Biochemist: The starting design is a 94-residue minibinder against the double-stranded RNA-binding domain of the Drosophila maternal effect protein Staufen. How does it sit?

Target: HMKEQLLYLSKLLDFEVNFSDYPKGNHNEFLTIVTLSTHPPQICHGVGKSSEESQNDAASNALKILSK

Starting design: MSKTELFVQAFANNIENNREQFKQIMLDLFDSGVGVKPIGSIYDEVMAIVSSPNASPGERVFGRVFEKAHRFADKPDGLELLEEAIDEILEEHQ

The two are predicted to dock like this:
């Protein structure tokens, strides 16, 4: 959902989005770090109970950065 | 630019513009990667970038933090050690 919106915006505005997923060490949670090749480059993260949830959380945070 | 270069540049920008966010992301990454893989898998590439004569001041500061994270990754109190190291390094950078 939010990941799809971020990817659409990245194509529209011509920047790269990279997702890196990591298991959190504290059980059944995932961390996603998102980097944007904007000028300047941006980074944010998200968490969730699955890679999909953590990616969507990170994408939501990235969209907030981009809306500014 | 490579994914690792983007990673380093994005963290370096984060240090300059939002130090509390930088600290939180590093601690969350470390907590997820105390078992080595996230930090260890890209360590050589990151250190090559931040040791380059072309590395920005922010990239060099990130490199210092990343080296500490790598060093503490196998320690039982590594998260506390890293938090202290991040605070110290960022204070010196100001």

Structural biologist: All the structures and outcomes here are computed predictions, untested by experiment. The binder lays two helices across the target's strands. On the first, Leu6, Phe7, Ala10, Phe11, Asn13 and Asn14 cover a patch including target Ile33, Thr35 and Pro40 through Ile43. On the second, Ile25, Asp28 and Leu29 reach from target His45 to Tyr22. Each step modifies the best design so far, the baseline, and its substitutions are kept only if it ranks higher.

Biochemist: What comes of glutamate in place of binder Gln21, leucine in place of Asp28 and serine in place of Ala73?

Structural biologist: Predicted binding is far stronger, and this becomes the baseline. Gln21 only grazes target Ile43, whereas Glu21 hydrogen-bonds to the backbone and side chain of target His45. Leu28 trades aspartate's hydrogen bond for packing against target Leu31 as well as His45. Position 73 makes no lasting contact, so the other two probably matter more, though neither is isolated.

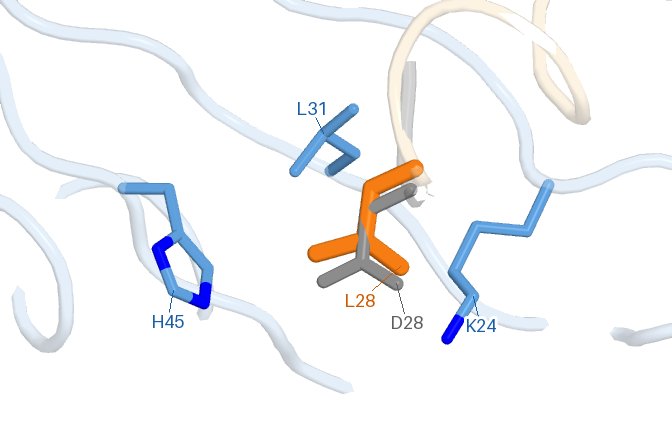
Leucine (orange) in place of Asp28 (gray), with target Lys24, Leu31 and His45 (blue). Each close-up shows one of several predicted models, with close polar atoms joined by dashes; the text goes by what most predictions agree on, which may be fewer bonds.

Biochemist: And histidine in place of Phe30?

Structural biologist: It ranks lower. Neither side chain holds a contact with the target. Neighboring Leu29 loses target Ile33, but the contacts offer no clear explanation.

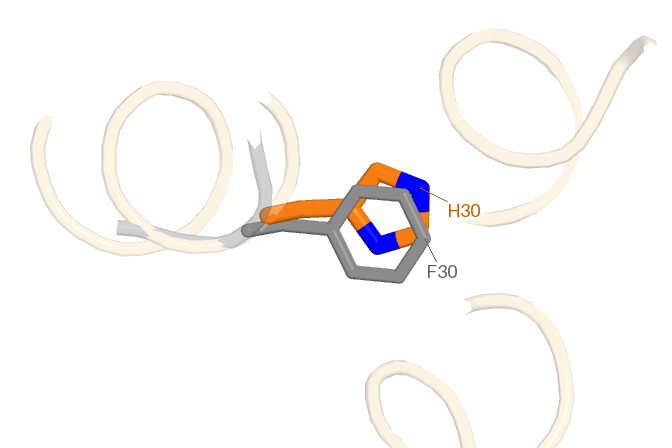
Histidine in place of Phe30, with no target residue near enough to draw.

Biochemist: What about methionine in place of Asn14, with threonine in place of Ser32?

Structural biologist: That scores far below the baseline. Met14 rests against target Ile43 but lacks asparagine's hydrogen bond to its backbone, and Glu21 loses its bond to the target His45 backbone. Thr32 adds a backbone bond to target Gly25, apparently too little to compensate.

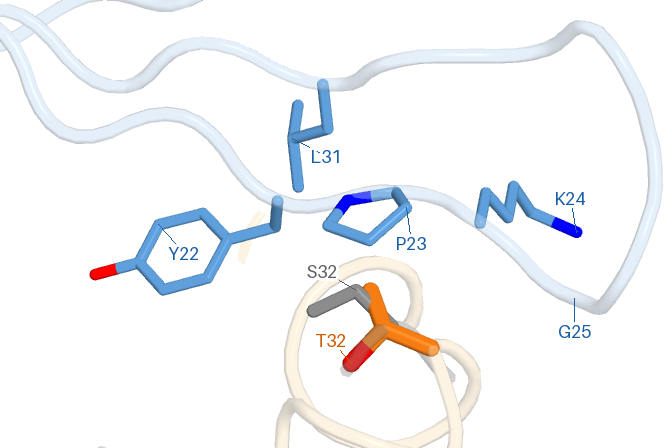
Threonine in place of Ser32, with target Tyr22 through Gly25 and Leu31.

Biochemist: How does valine in place of Leu29 fare?

Structural biologist: It ranks about level. The shorter side chain keeps target Ile33 but no longer reaches target Tyr22. Binder Val34 picks up that ring, which may offset the loss.

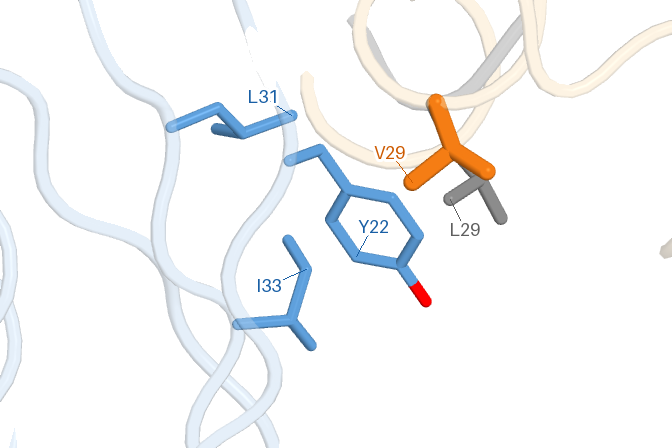
Valine in place of Leu29, with target Tyr22, Leu31 and Ile33.

Biochemist: And glycine in place of Lys3, glutamate in place of Leu6 and arginine in place of Phe7?

Structural biologist: Predicted binding hardly changes. Position 3 has little contact to lose, and Glu6 lies against target Ser37 and Pro41 as leucine does. Arg7 exchanges packing on target Ile43 for a hydrogen bond to target Tyr22. This end of the helix seems tolerant of charge.

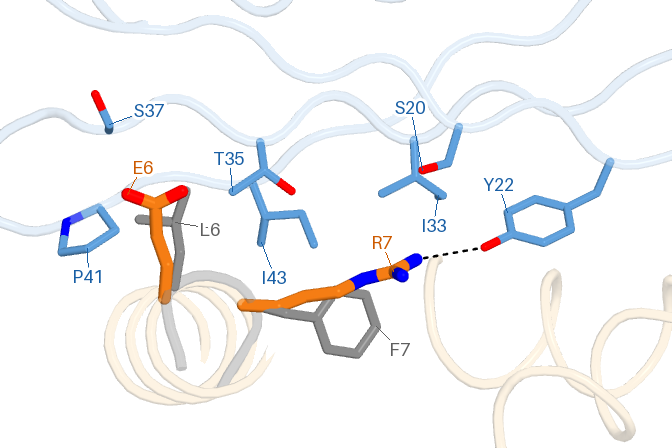
Glutamate in place of Leu6 and arginine in place of Phe7, with target Tyr22, Ser37, Pro41 and Ile43.

Biochemist: What does methionine in place of Asn14 do alone?

Structural biologist: The design is far less likely to bind, by the model. Again, packing replaces the hydrogen bond to the target Ile43 backbone, and binder Asn13 loses target Pro40 and Pro41. An exposed strand backbone favors a polar partner, so the missing amide is a plausible cause. This substitution could account for the earlier drop without Thr32.

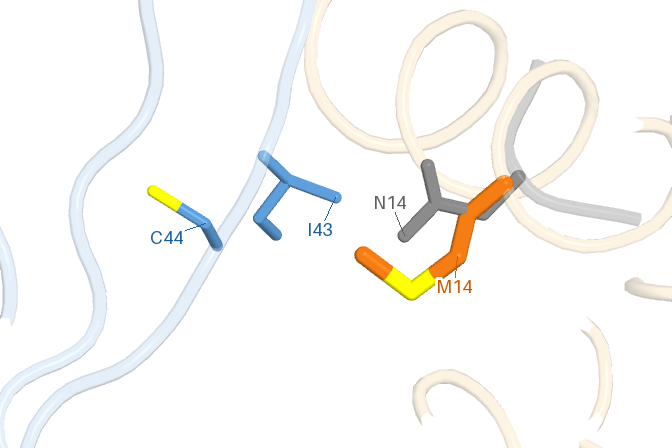
Methionine in place of Asn14, with target Ile43 and Cys44.

Biochemist: What about tyrosine in place of Leu28 and phenylalanine in place of Leu82?

Structural biologist: The pair scores about even with the baseline. Tyr28 keeps target Leu31 and His45 and extends to target Lys24, while position 82 stays off the interface. There appears to be room for a ring at 28, without evident benefit.

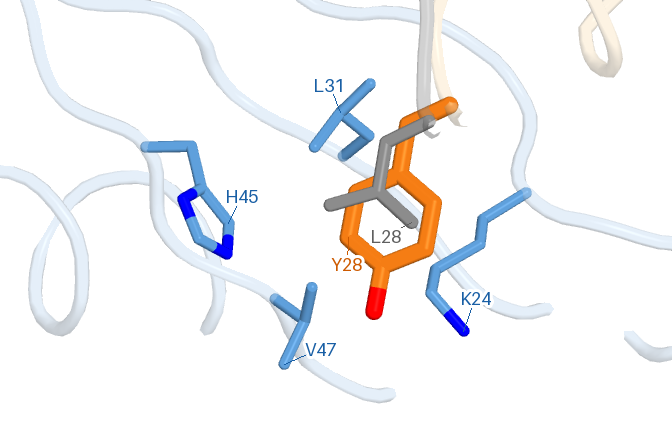
Tyrosine in place of Leu28, with target Lys24, Leu31, His45 and Val47.

Biochemist: And lysine in place of Asn13, with glutamine in place of Glu21?

Structural biologist: Predicted binding is far weaker. Lys13 still touches target Pro40 but loses the hydrogen bonds to target Gln42 and the Pro41 backbone. Gln21 gives up both bonds to target His45. Both helices lose polar contacts, so the blame cannot be divided.

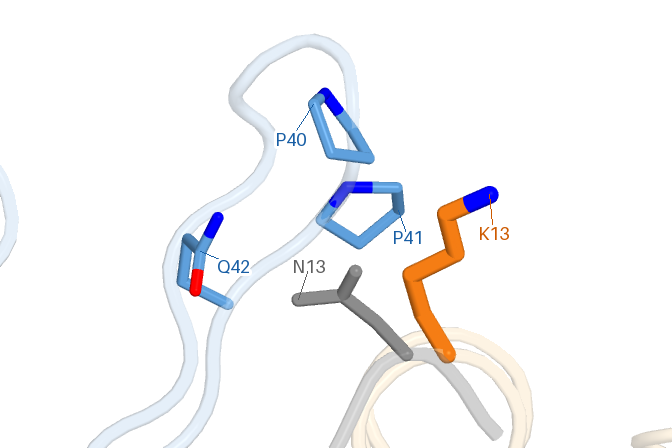
Lysine in place of Asn13, with target Pro40, Pro41 and Gln42.

Biochemist: What happens with phenylalanine in place of Asn13, tyrosine in place of Ile25 and methionine in place of Ser32?

Structural biologist: That step ranks far lower. The binder cannot be placed reliably, so there are no new contacts to interpret. In the baseline, Ile25 nestles among target Ile33, Ile43, Cys44 and His45. Crowding there is one possible cause, and removing the amide of binder Asn13 is another.

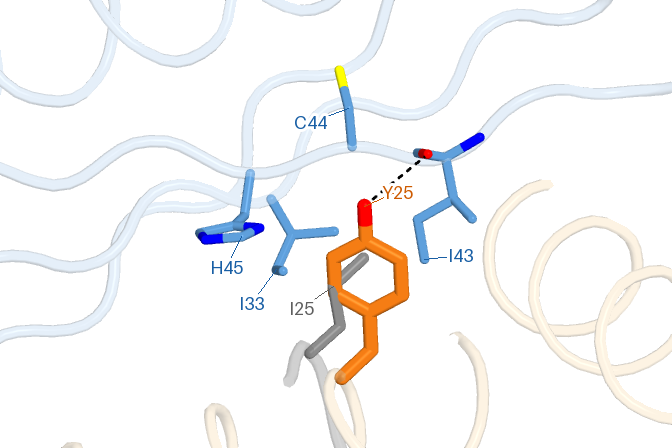
Tyrosine in place of Ile25, with target Ile33, Ile43, Cys44 and His45.

Biochemist: And aspartate in place of Gln24, with lysine in place of Asn54?

Structural biologist: The result is comparable by the score. Either residue at 24 only brushes target His45, and loop position 54 has no stable contact, so the new charges probably have little to act on.

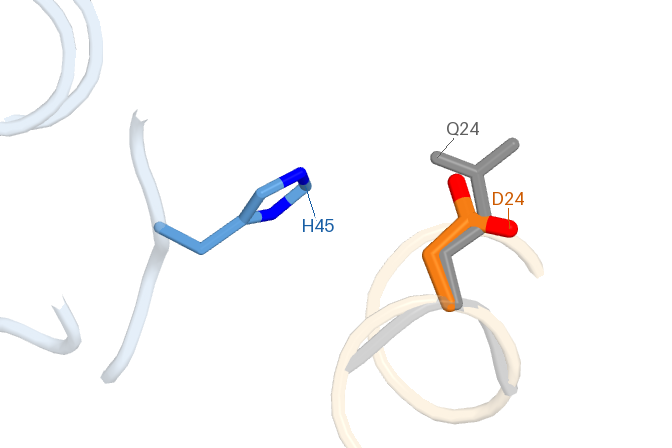
Aspartate in place of Gln24, with target His45.

Biochemist: How about isoleucine in place of Asn13?

Structural biologist: It is far inferior by the score. Asparagine touches target Pro40 and hydrogen-bonds to target Pro41 and Gln42, while isoleucine merely skims Pro41. Binder Gln9 and Ala10 also lose contacts there, suggesting that a branched, nonpolar side chain fits this loop poorly.

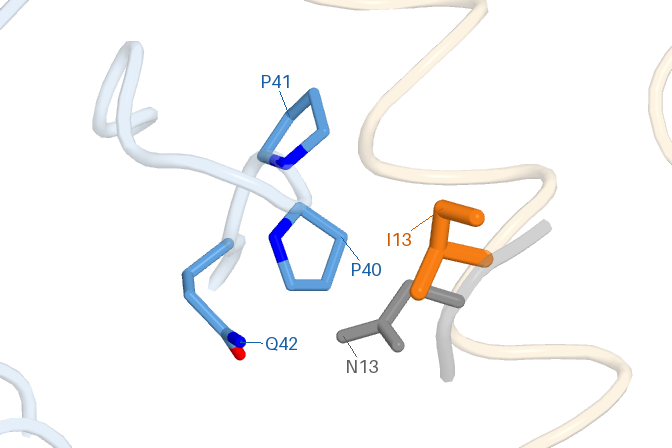
Isoleucine in place of Asn13, with target Pro40, Pro41 and Gln42.

Biochemist: What about methionine in place of both Phe7 and Phe11?

Structural biologist: That scores above the baseline, and both are carried forward. Position 7 moves from target Ile43 to Thr35, while Met11 stays on target Ile43. Flexible side chains may follow the strand surface better than rigid rings, though the individual contributions are unknown.

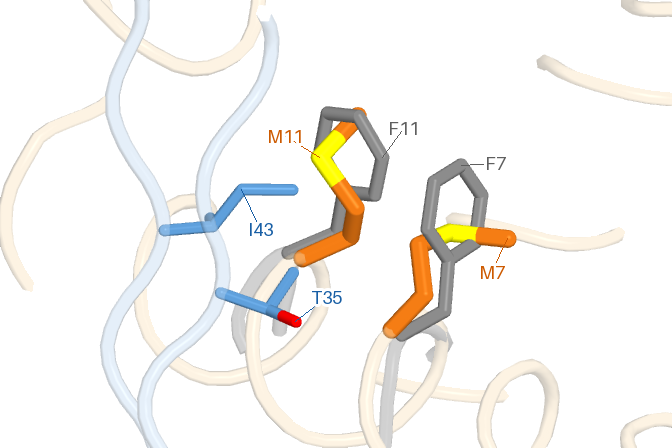
Methionines in place of Phe7 and Phe11, with target Thr35 and Ile43.

Biochemist: And glutamine in place of Leu29, with lysine in place of Pro38?

Structural biologist: The rank is essentially unchanged. Both old residues lean on target Tyr22, and both new ones hydrogen-bond to it. Binder Asp31 gains a salt bridge to target Lys24, but packing is lost elsewhere, including Ile25 against target Ile33. These may cancel, particularly as polar contacts must compete with water.

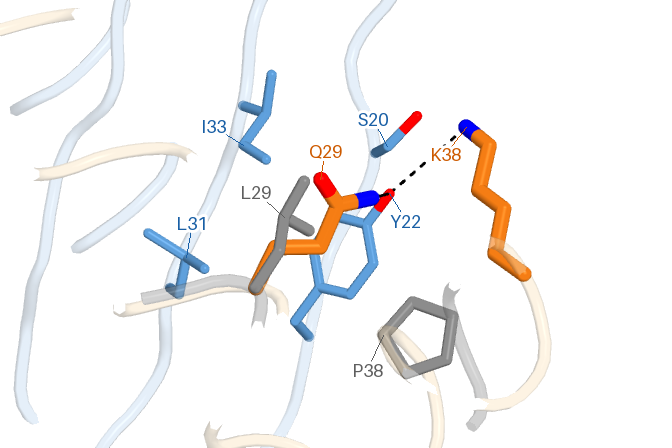
Glutamine in place of Leu29 and lysine in place of Pro38, with target Ser20, Tyr22, Leu31 and Ile33.

Biochemist: What does histidine in place of Pro38 do?

Structural biologist: The design is more likely to bind, by the model, and becomes the baseline. Like proline, His38 lies against target Tyr22, and binder Ser32 gains a hydrogen bond to the target Pro23 backbone. An aromatic ring may suit the tyrosine better, or removing proline may let the nearby backbone settle.

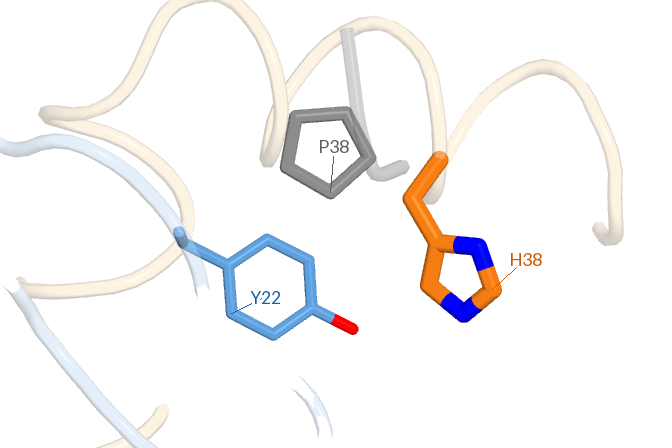
Histidine in place of Pro38, with target Tyr22.

Biochemist: And serine in place of Gln24, with leucine in place of Ser32?

Structural biologist: Predicted binding is weaker. Position 24 remains marginal, while Leu32 swaps the bond to target Pro23 for packing against target Lys24 and Leu31. The binder's loop may prefer a small polar residue, but Ser24 could contribute too.

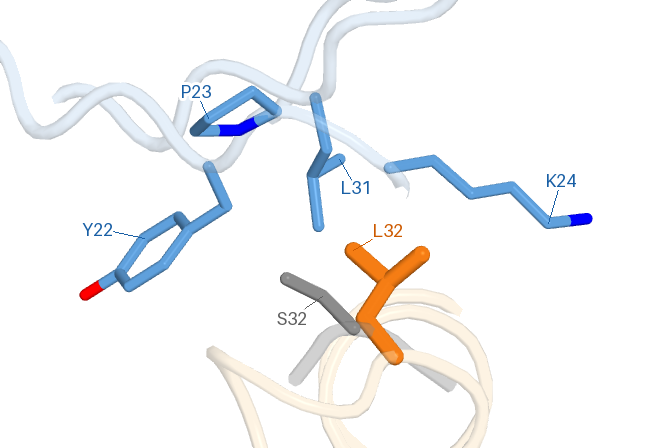
Leucine in place of Ser32, with target Tyr22, Pro23, Lys24 and Leu31.

Biochemist: How does tryptophan in place of Val34 fare?

Structural biologist: It scores about the same. The large ring meets target Tyr22 and Pro23 just as valine does. Binder Ser32 loses its hydrogen bond here too, so that loss alone may not explain the preceding step.

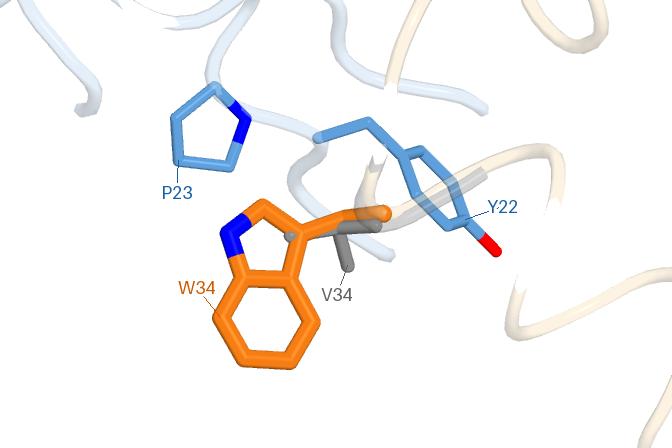
Tryptophan in place of Val34, with target Tyr22 and Pro23.

Biochemist: What about tyrosine in place of Glu21, leucine in place of Ile25 and isoleucine in place of Val34?

Structural biologist: Together they rank lower. Tyr21 preserves both bonds to target His45, and Ile34 keeps valine's contacts, but Leu25 no longer reaches target Cys44. Binder Asn14 and Ser32 also lose their bonds to the target backbone. That suggests a shift in seating, which cannot be pinned on one substitution.

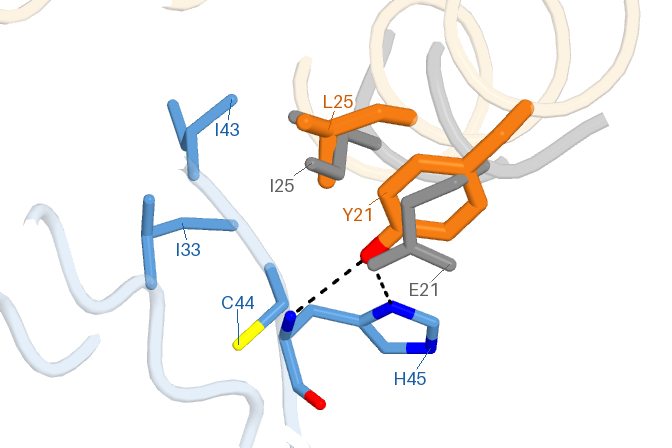
Leucine in place of Ile25 and tyrosine in place of Glu21, with target Ile33, Ile43, Cys44 and His45.

Biochemist: And asparagine in place of Lys3, with aspartate in place of Asn13?

Structural biologist: The design is about as likely to bind, by the model. Position 3 gives up only a faint contact with target Asn18. In this baseline, Asn13 simply rests on target Pro40, and Asp13 just grazes target Gln42. Since aspartate is tolerated where isoleucine is not, shape and polarity may matter more than any particular hydrogen bond.

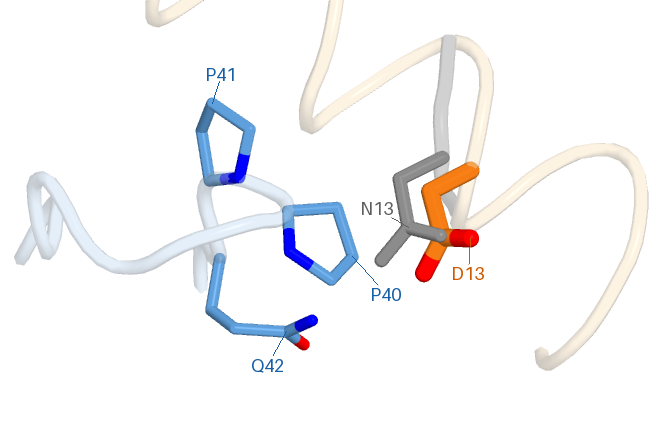
Aspartate in place of Asn13, with target Pro40, Pro41 and Gln42.

Biochemist: What does tyrosine in place of Ile25 do alone?

Structural biologist: It scores far below the baseline. Isoleucine's fit among target Ile33, Ile43, Cys44 and His45 gives way to a complex too uncertain to read. The ring is probably too bulky for this site, which could also explain the earlier step containing Tyr25.

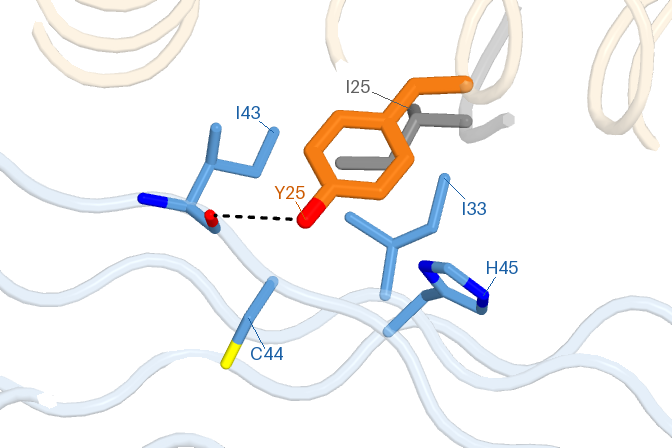
Tyrosine in place of Ile25, with target Ile33, Ile43, Cys44 and His45.

Biochemist: Which design ranks highest overall?

Structural biologist: The one carrying Met7, Met11, Glu21, Leu28, His38 and Ser73. Its predicted binding is far stronger than the starting design's, and its interface is modelled with confidence.

Final design: MSKTELMVQAMANNIENNREEFKQIMLLLFDSGVGVKHIGSIYDEVMAIVSSPNASPGERVFGRVFEKAHRFSDKPDGLELLEEAIDEILEEHQ

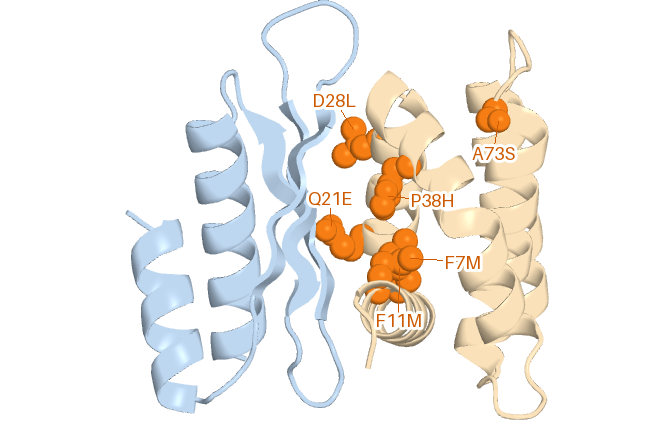
The final complex, with the target pale blue, the binder pale orange and side chains that differ from the start as orange spheres.

Biochemist: So what does this target want from a binder?

Structural biologist: The predictions favor compact hydrophobic packing flanked by hydrogen bonds to the target strand from Ile43 to His45. Binder Ile25 fills the center, Asn14 bonds to the target Ile43 backbone, and a hydrogen-bonding residue at 21, such as glutamate, engages target His45. Around these, they favor methionines together at 7 and 11, leucine or tyrosine at 28, histidine at 38 against target Tyr22, and small polar residues at 13 and probably 32.

They disfavor tyrosine at 25, nonpolar replacements at 13 or 14, and histidine at 30, even though that position lies off the interface. Positions 3, 6, 29 and 34 appear more forgiving, but extra bulk or polar contacts at the margins do not by themselves ensure stronger predicted binding.